# Tuning a minibinder against TyrR

The target is a segment of TyrR, a transcriptional regulator from Enterobacteriaceae. Its binding site is a largely helical surface, with hydrophobic side chains bordered by polar and charged ones.

Target sequence: MPDYDAATVAVGEDAMEGSLDDITSRFERSVLTLLYRSYPSTRKLAKRLGVSHTAIANKLREYGLSQKKGEE

Starting 79-residue minibinder: SDEEVKIAIKLYRLVLAAGRKFKKMSPEERKKYKERFREKLEKLRKEHPGIPPTFWGNFEILIQNDKLLERFAEDLENN

Backbone model:
């Protein structure tokens, strides 16, 4: 059984290794990393996903994907 | 890739819509929604063999767990 078709089985058993919060965060980071690389505009990405600009901006910042300047 | 991005956007929007509606759904309606989502995933996976298996697994995990779906939608709505 290769990795992926076993994903229905392996996803149910092995991918539940972390907490639900960890699983959710890992999923969002992976997807948003992929999307932001192709849509490097928070406004465009929010529009494409059907969510608020603020919500996406907060998640990108949380995952370290946006280029928001921190305190120096 | 462009192919992965288009599919990810489509699936992300579908998962978000499901999470927004789950609070209003009966258990039977939720089960049917998840079943149809799984069918879409399987169809897309067969149509796009160049996309890595881990991509599909991520969406499968999310749609199988009602609490994950509700949390996903609540995070976006509360901010």
């Amino acid at each position: 059984m290769p990795d992926y078709d076993a994903a229905t089985v392996a996803v149910g058993e092995d991918a539940m290794e972390g907490s639900l919060d960890d699983i959710t965060s890992r999923f969002e980071r992976s997807v948003l990393t992929l999307l932001y690389r192709s849509y490097p505009s928070t406004r465009k990405l929010a529009k494409r996903l059907g969510v608020s600009h603020t919500a996406i901006a907060n998640k990108l910042r949380e995952y370290g994907l946006s280029q928001k300047k921190g305190e120096e | 890739s462009d192919e992965e991005v288009k599919i990810a956007i489509k699936l992300y929007r579908l998962v978000l819509a499901a999470g927004r509606k789950f609070k209003k759904m009966s258990p039977e309606e939720r089960k049917k929604y998840k079943e149809r989502f799984r069918e879409k995933l399987e169809k897309l996976r067969k149509e796009h063999p160049g996309i890595p298996p881990t991509f599909w697994g991520n969406f499968e995990i999310l749609i199988q767990n009602d609490k994950l779906l509700e949390r996903f939608a609540e995070d976006l709505e509360n901010n």

All structures and outcomes here come from computation, not experiment. Each variant is compared with the working design, the best so far, and only improvements are carried forward. Residues belong to the binder unless labelled as the target's.

## V5L/Y12W/R13F/N65L

In helix 1, Val5, Tyr12 and Arg13 cover a target patch including Val31, Leu35 and Leu49; loop residue Asn65 grazes target Met16. Do these changes improve predicted binding, or are they a liability?

Result: A liability. The binder cannot be placed reliably, and no single change can be blamed.

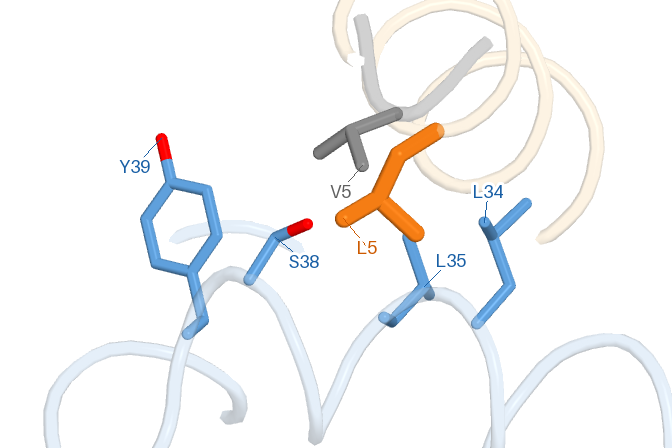
V5L on the earlier pose, old side chain gray and new orange, with target Leu34, Leu35, Ser38 and Tyr39 in blue. Only one of the repeated predictions is pictured each time, with dashes for its possible hydrogen bonds; the discussion ignores those that don't recur across predictions.

## I61T

Ile61, in helix 3, brushes target Ile23. Is modelled binding preserved, improved or reduced?

Result: Preserved. Threonine makes the same marginal contact, suggesting little depends on it. Ile61 stays.

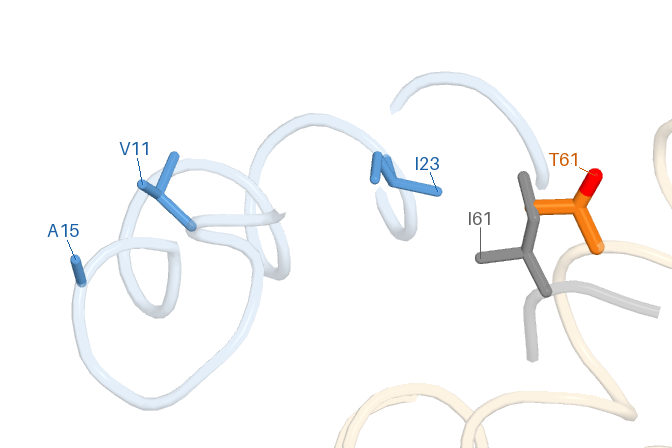
I61T near target Val11, Ala15 and Ile23.

## I7A/N58A/I61E/R71K

Ile7 has no stable contact; Asn58, Ile61 and Arg71 meet target Phe27, Ile23 and Asp21, respectively. Does predicted binding survive intact?

Result: No, it weakens. The binding position becomes uncertain, leaving the cause unclear.

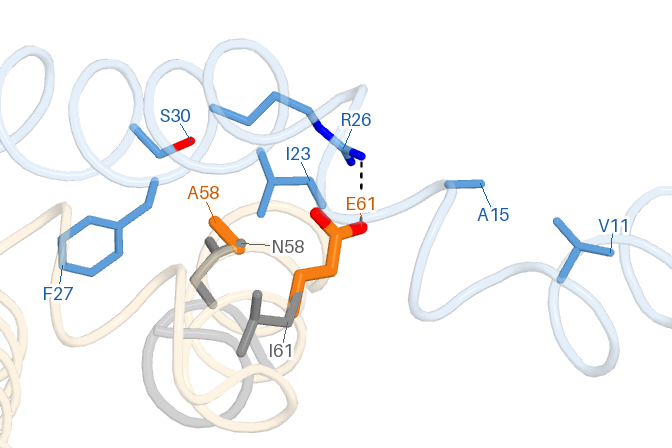
I61E/N58A near target Ile23, Arg26, Phe27 and Ser30.

## L68A

Leu68, in helix 4, rests against target Leu20 and Ile23. How would alanine change modelled engagement?

Result: It strengthens engagement and joins the working design. Ala68 still touches target Ile23, while Asn58 trades contact with target Phe27 for a hydrogen bond to target Ser30. The smaller side chain may let the helices settle better.

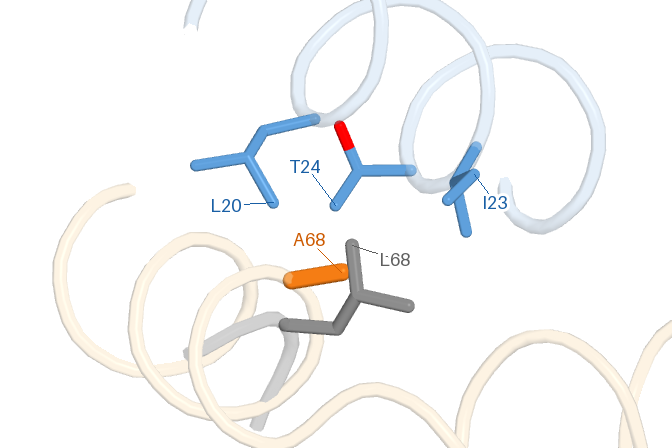
L68A beside target Leu20, Ile23 and Thr24.

## R13M/A68D

Arg13 hydrogen-bonds to the backbone of target Arg48, and Ala68 touches target Ile23. Keep or toss?

Result: Toss; predicted binding worsens sharply, with no dependable placement. Losing the hydrogen bond and putting charge against a hydrophobic residue could both contribute.

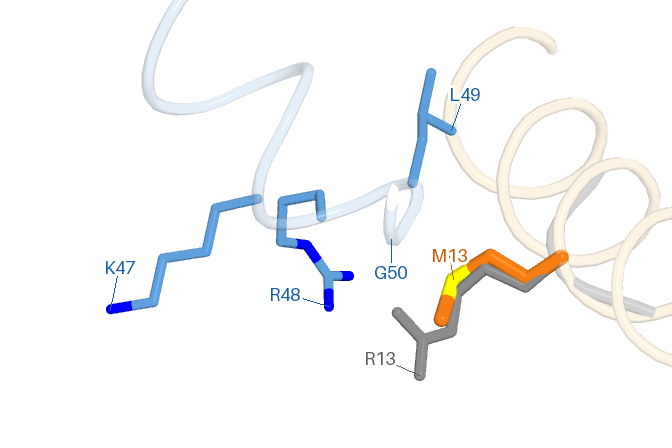
R13M on the earlier pose, near target Arg48 and Leu49.

## Y12F/R13E/R20Q/L62A

Tyr12 and Leu62 contact target Phe27, while Arg13 and Arg20 hydrogen-bond to the target backbone at Arg48 and Gly50. How well is this variant expected to bind?

Result: Probably far less well. No clear binding position emerges, perhaps because both arginine hydrogen-bond donors are gone.

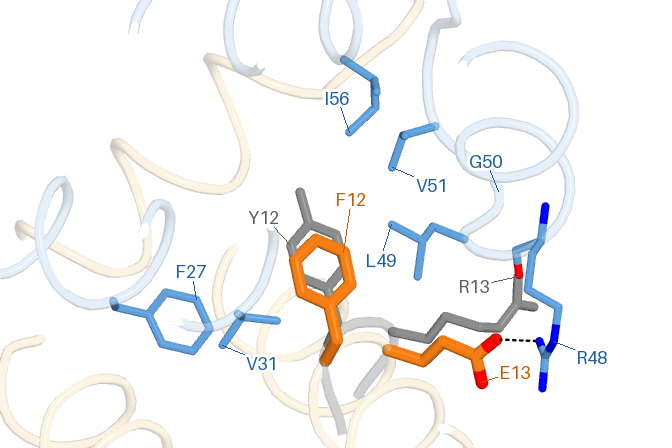
Y12F/R13E near target Phe27, Arg48 and Leu49.

## R13F

Here only Arg13, which contacts target Arg48 and Leu49, changes. Does phenylalanine improve predicted binding, or is it a liability?

Result: A severe liability, leaving no reliable complex. An aromatic ring cannot donate arginine's hydrogen bond to the target backbone, which likely helps anchor helix 1.

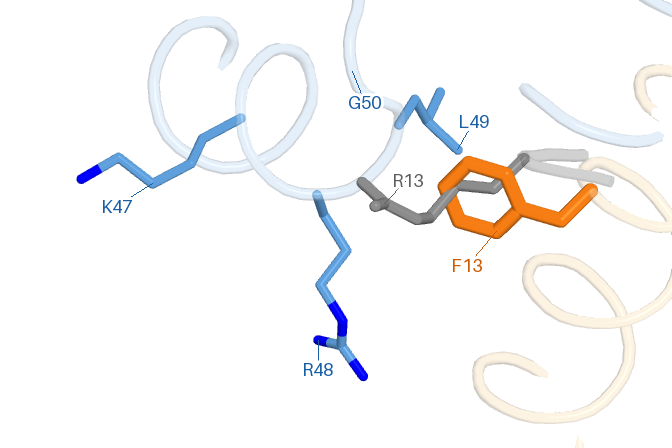
R13F beside target Lys47, Arg48, Leu49 and Gly50.

## Y12K/R20T/D75N

Tyr12 lies against target Phe27 and Leu49, Arg20 hydrogen-bonds to target Gly50, and Asp75 pairs with target Lys59. Is modelled binding preserved, improved or reduced?

Result: Greatly reduced, with no trustworthy placement. Lysine's charge may suit the hydrophobic patch poorly, though the other changes could matter too.

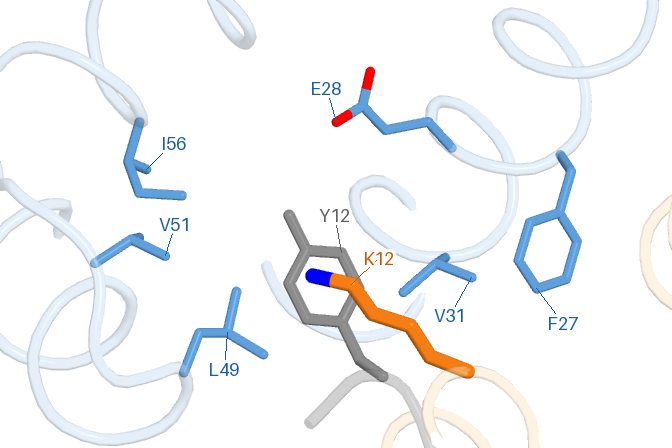
Y12K near target Phe27, Val31 and Leu49.

## V5I/V15Y/N65L

Val5 touches target Leu34 and Leu35, Val15 grazes target Phe27, and Asn65 meets target Ile23. Does predicted binding survive intact?

Result: No, it weakens. All three replacements find contacts, but Asn58 loses its hydrogen bond to target Ser30, and Ala68 moves from target Ile23 to Leu20. These disturbances may outweigh the added packing.

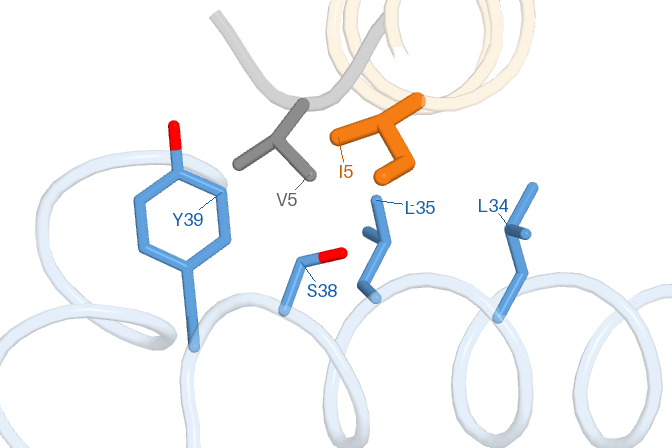
V5I beside target Leu34, Leu35 and Ser38.

## R71K/N79Q

Arg71, in helix 4, forms salt bridges with target Glu17 and Asp21; terminal Asn79 touches target Ala55. How would this pair change modelled engagement?

Result: It strengthens engagement, and both changes are kept. Lys71 retains the bridge to target Asp21, and Gln79 adds a hydrogen bond to target Asn58. Glutamine's longer reach may help, as may eased repulsion between Asp75 and target Glu28.

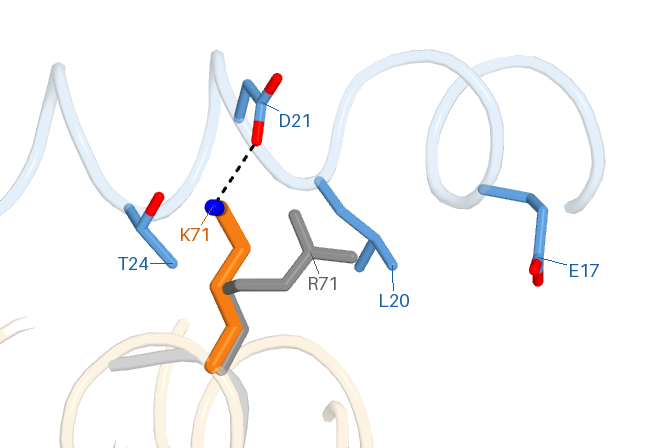
R71K near target Glu17, Leu20, Asp21 and Thr24.

## Y12E/F59M/I61N/D75S

Tyr12 and Phe59 cover target Phe27 and Val31, Ile61 skims target Ile23, and Asp75 pairs with target Lys59. Keep or toss?

Result: Toss; predicted binding falls steeply and the pose is unresolved. Plausibly, Glu12 both sacrifices aromatic packing and repels target Glu28.

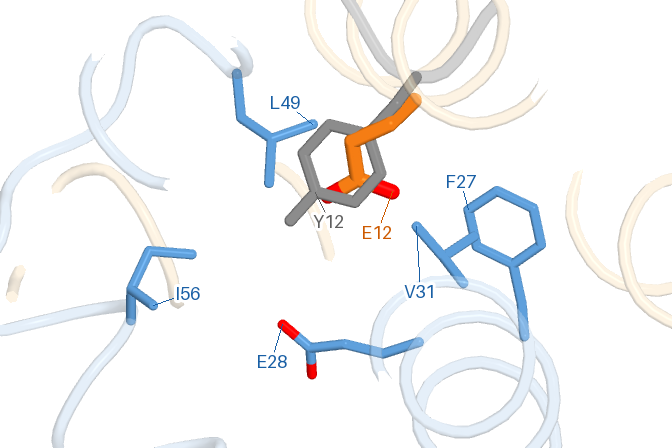
Y12E near target Phe27, Glu28 and Val31.

## E4V/R13K/A68R/F72W

Glu4 touches target Leu34, Arg13 holds target Arg48's backbone, and Ala68 and Phe72 meet target Ile23 and Phe27, respectively. How well is this variant expected to bind?

Result: Probably less well. The binder shifts, Arg68 pairs with target Glu28, and Lys13 faces target Arg48's positive charge without the backbone bond. Tyr12 and Phe59 leave target Phe27, likely adding to the cost.

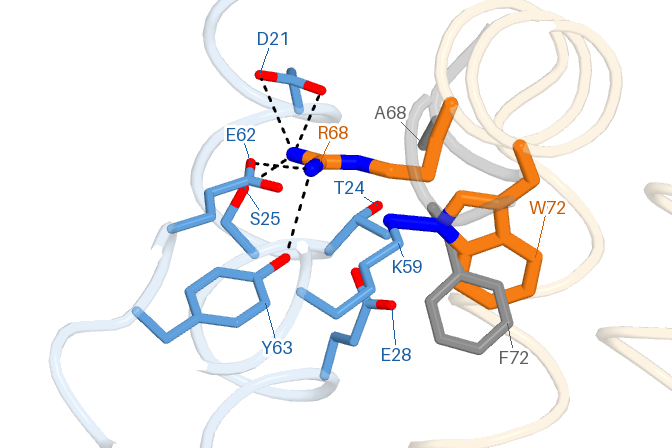
A68R/F72W near target Thr24, Glu28 and Lys59, with the old binder overlaid on the new pose.

## L76I

Leu76, in helix 4, leans on target Lys59. Does isoleucine improve predicted binding, or is it a liability?

Result: Neither; it's neutral. Ile76 contacts target Val51 instead, apparently an even trade. The working design is unchanged.

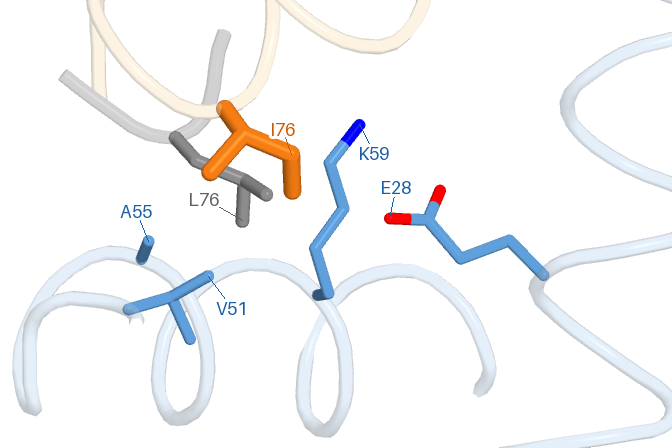
L76I near target Val51, Ala55 and Lys59.

## V5D/K6E/K67E

Val5 contacts target Leu34, Leu35, Ser38 and Tyr39, Lys6 lacks a consistent partner, and Lys67 touches target Leu20. Is modelled binding preserved, improved or reduced?

Result: Improved, and all three are carried forward. Asp5 hydrogen-bonds to target Ser38, Glu6 forms a salt bridge with target Arg48, and Glu67 still touches target Leu20. Acidic groups on helix 1 seem to suit the site's polar rim.

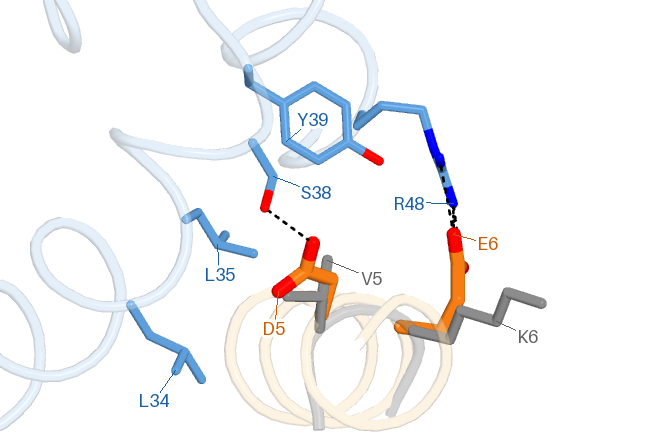
V5D/K6E beside target Leu35, Ser38 and Arg48.

## A8I/T54A/F59L/L76I

Ala8, Phe59 and Leu76 now touch target Leu35, Phe27 and Val51, respectively; Thr54 makes no lasting contact. Does predicted binding survive intact?

Result: Yes, and it improves, so all four stay. Ile8 spans target Val31, Leu34 and Leu35, Ala54 grazes target Ser30, and Leu59 and Ile76 keep the old partners. Fuller hydrophobic packing at position 8 is a plausible but unisolated cause.

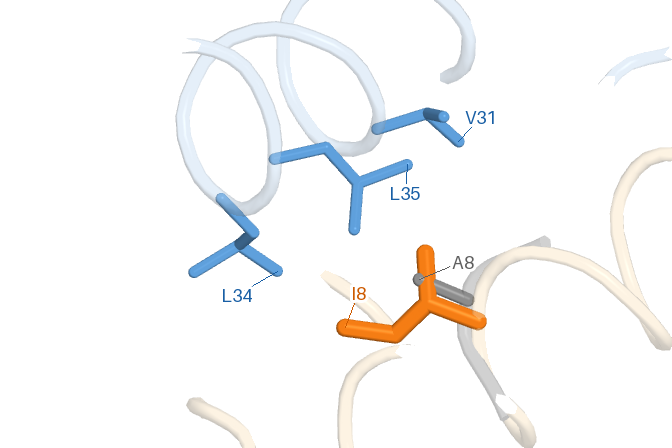
A8I against target Val31, Leu34 and Leu35.

## R13M/L62Q

Arg13 holds target Arg48's backbone, while Leu62, in helix 3, sits against target Ile23 and Phe27. How would this pair change modelled engagement?

Result: It weakens engagement. Gln62 adds a hydrogen bond to target Thr24, but Met13 only skims target Arg48 and Leu49. The lost anchor probably outweighs the gain.

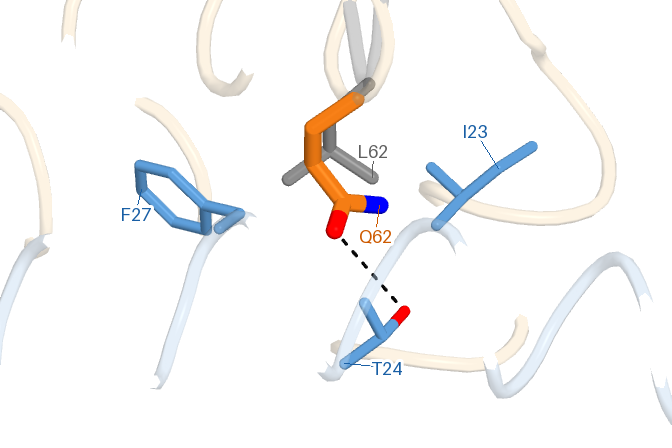
L62Q near target Ile23, Thr24 and Phe27, with the old binder overlaid on the new pose.

## E35A/N58A/N65S

Glu35, in helix 2, has no regular target partner, Asn58 hydrogen-bonds to target Arg26 and Ser30, and Asn65 brushes target Leu20 and Ile23. Keep or toss?

Result: Either; predicted binding is about the same, so the working design stands. Ala58 still touches target Arg26 and Phe27, suggesting those hydrogen bonds are dispensable here.

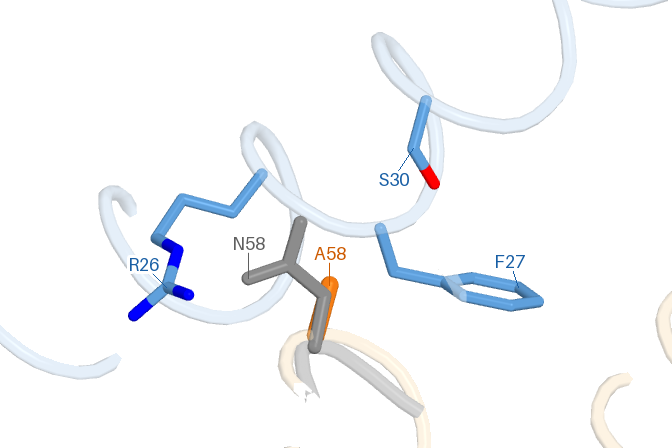
N58A beside target Arg26, Phe27 and Ser30.

## D5M/L59W/L62S/F72L

Asp5 hydrogen-bonds to target Ser38, while Leu59, Leu62 and Phe72 surround target Phe27. How well is this variant expected to bind?

Result: Probably far less well. The binder shifts: Leu72 misses target Phe27, Ile8 leaves target Val31 and Leu34, and Ile9 leaves target Leu49. Resizing several central side chains likely spoils the fit.

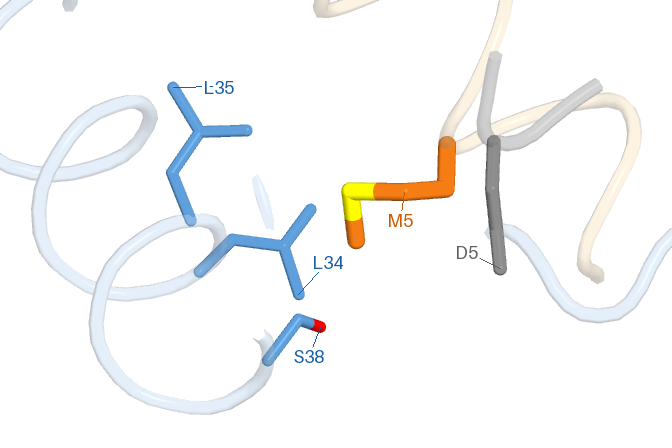
D5M near target Leu34, Leu35 and Ser38, with the old binder overlaid on the new pose.

## What TyrR wants from a binder

The best design carries V5D/K6E/A8I/T54A/F59L/K67E/L68A/R71K/L76I/N79Q. It is predicted to bind far better than the start, through a confidently modelled interface.

Final sequence: SDEEDEIIIKLYRLVLAAGRKFKKMSPEERKKYKERFREKLEKLRKEHPGIPPAFWGNLEILIQNDEALEKFAEDIENQ

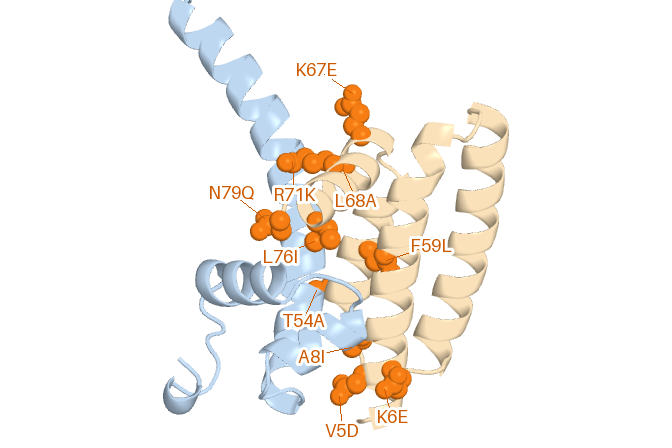
The final complex, target pale blue and binder pale orange, with changed side chains as orange spheres.

The predictions favor a hydrophobic center. Ile8, Ile9 and Tyr12 together cover target Val31, Leu34, Leu35 and Leu49, while Tyr12, Phe55, Leu59, Leu62 and Phe72 surround target Phe27. Position 13 favors arginine, bonded to target Arg48's backbone; every variant replacing it fares worse.

Around the edge, the models favor a small alanine at 68. Acidic residues at 5 and 6, lysine at 71 and glutamine at 79 find polar partners, though each is tested only in combination. Threonine at 61 and alanine at 58 are tolerated. The predictions argue against charge at 12 or 68, and against gaining peripheral contacts at the expense of central packing.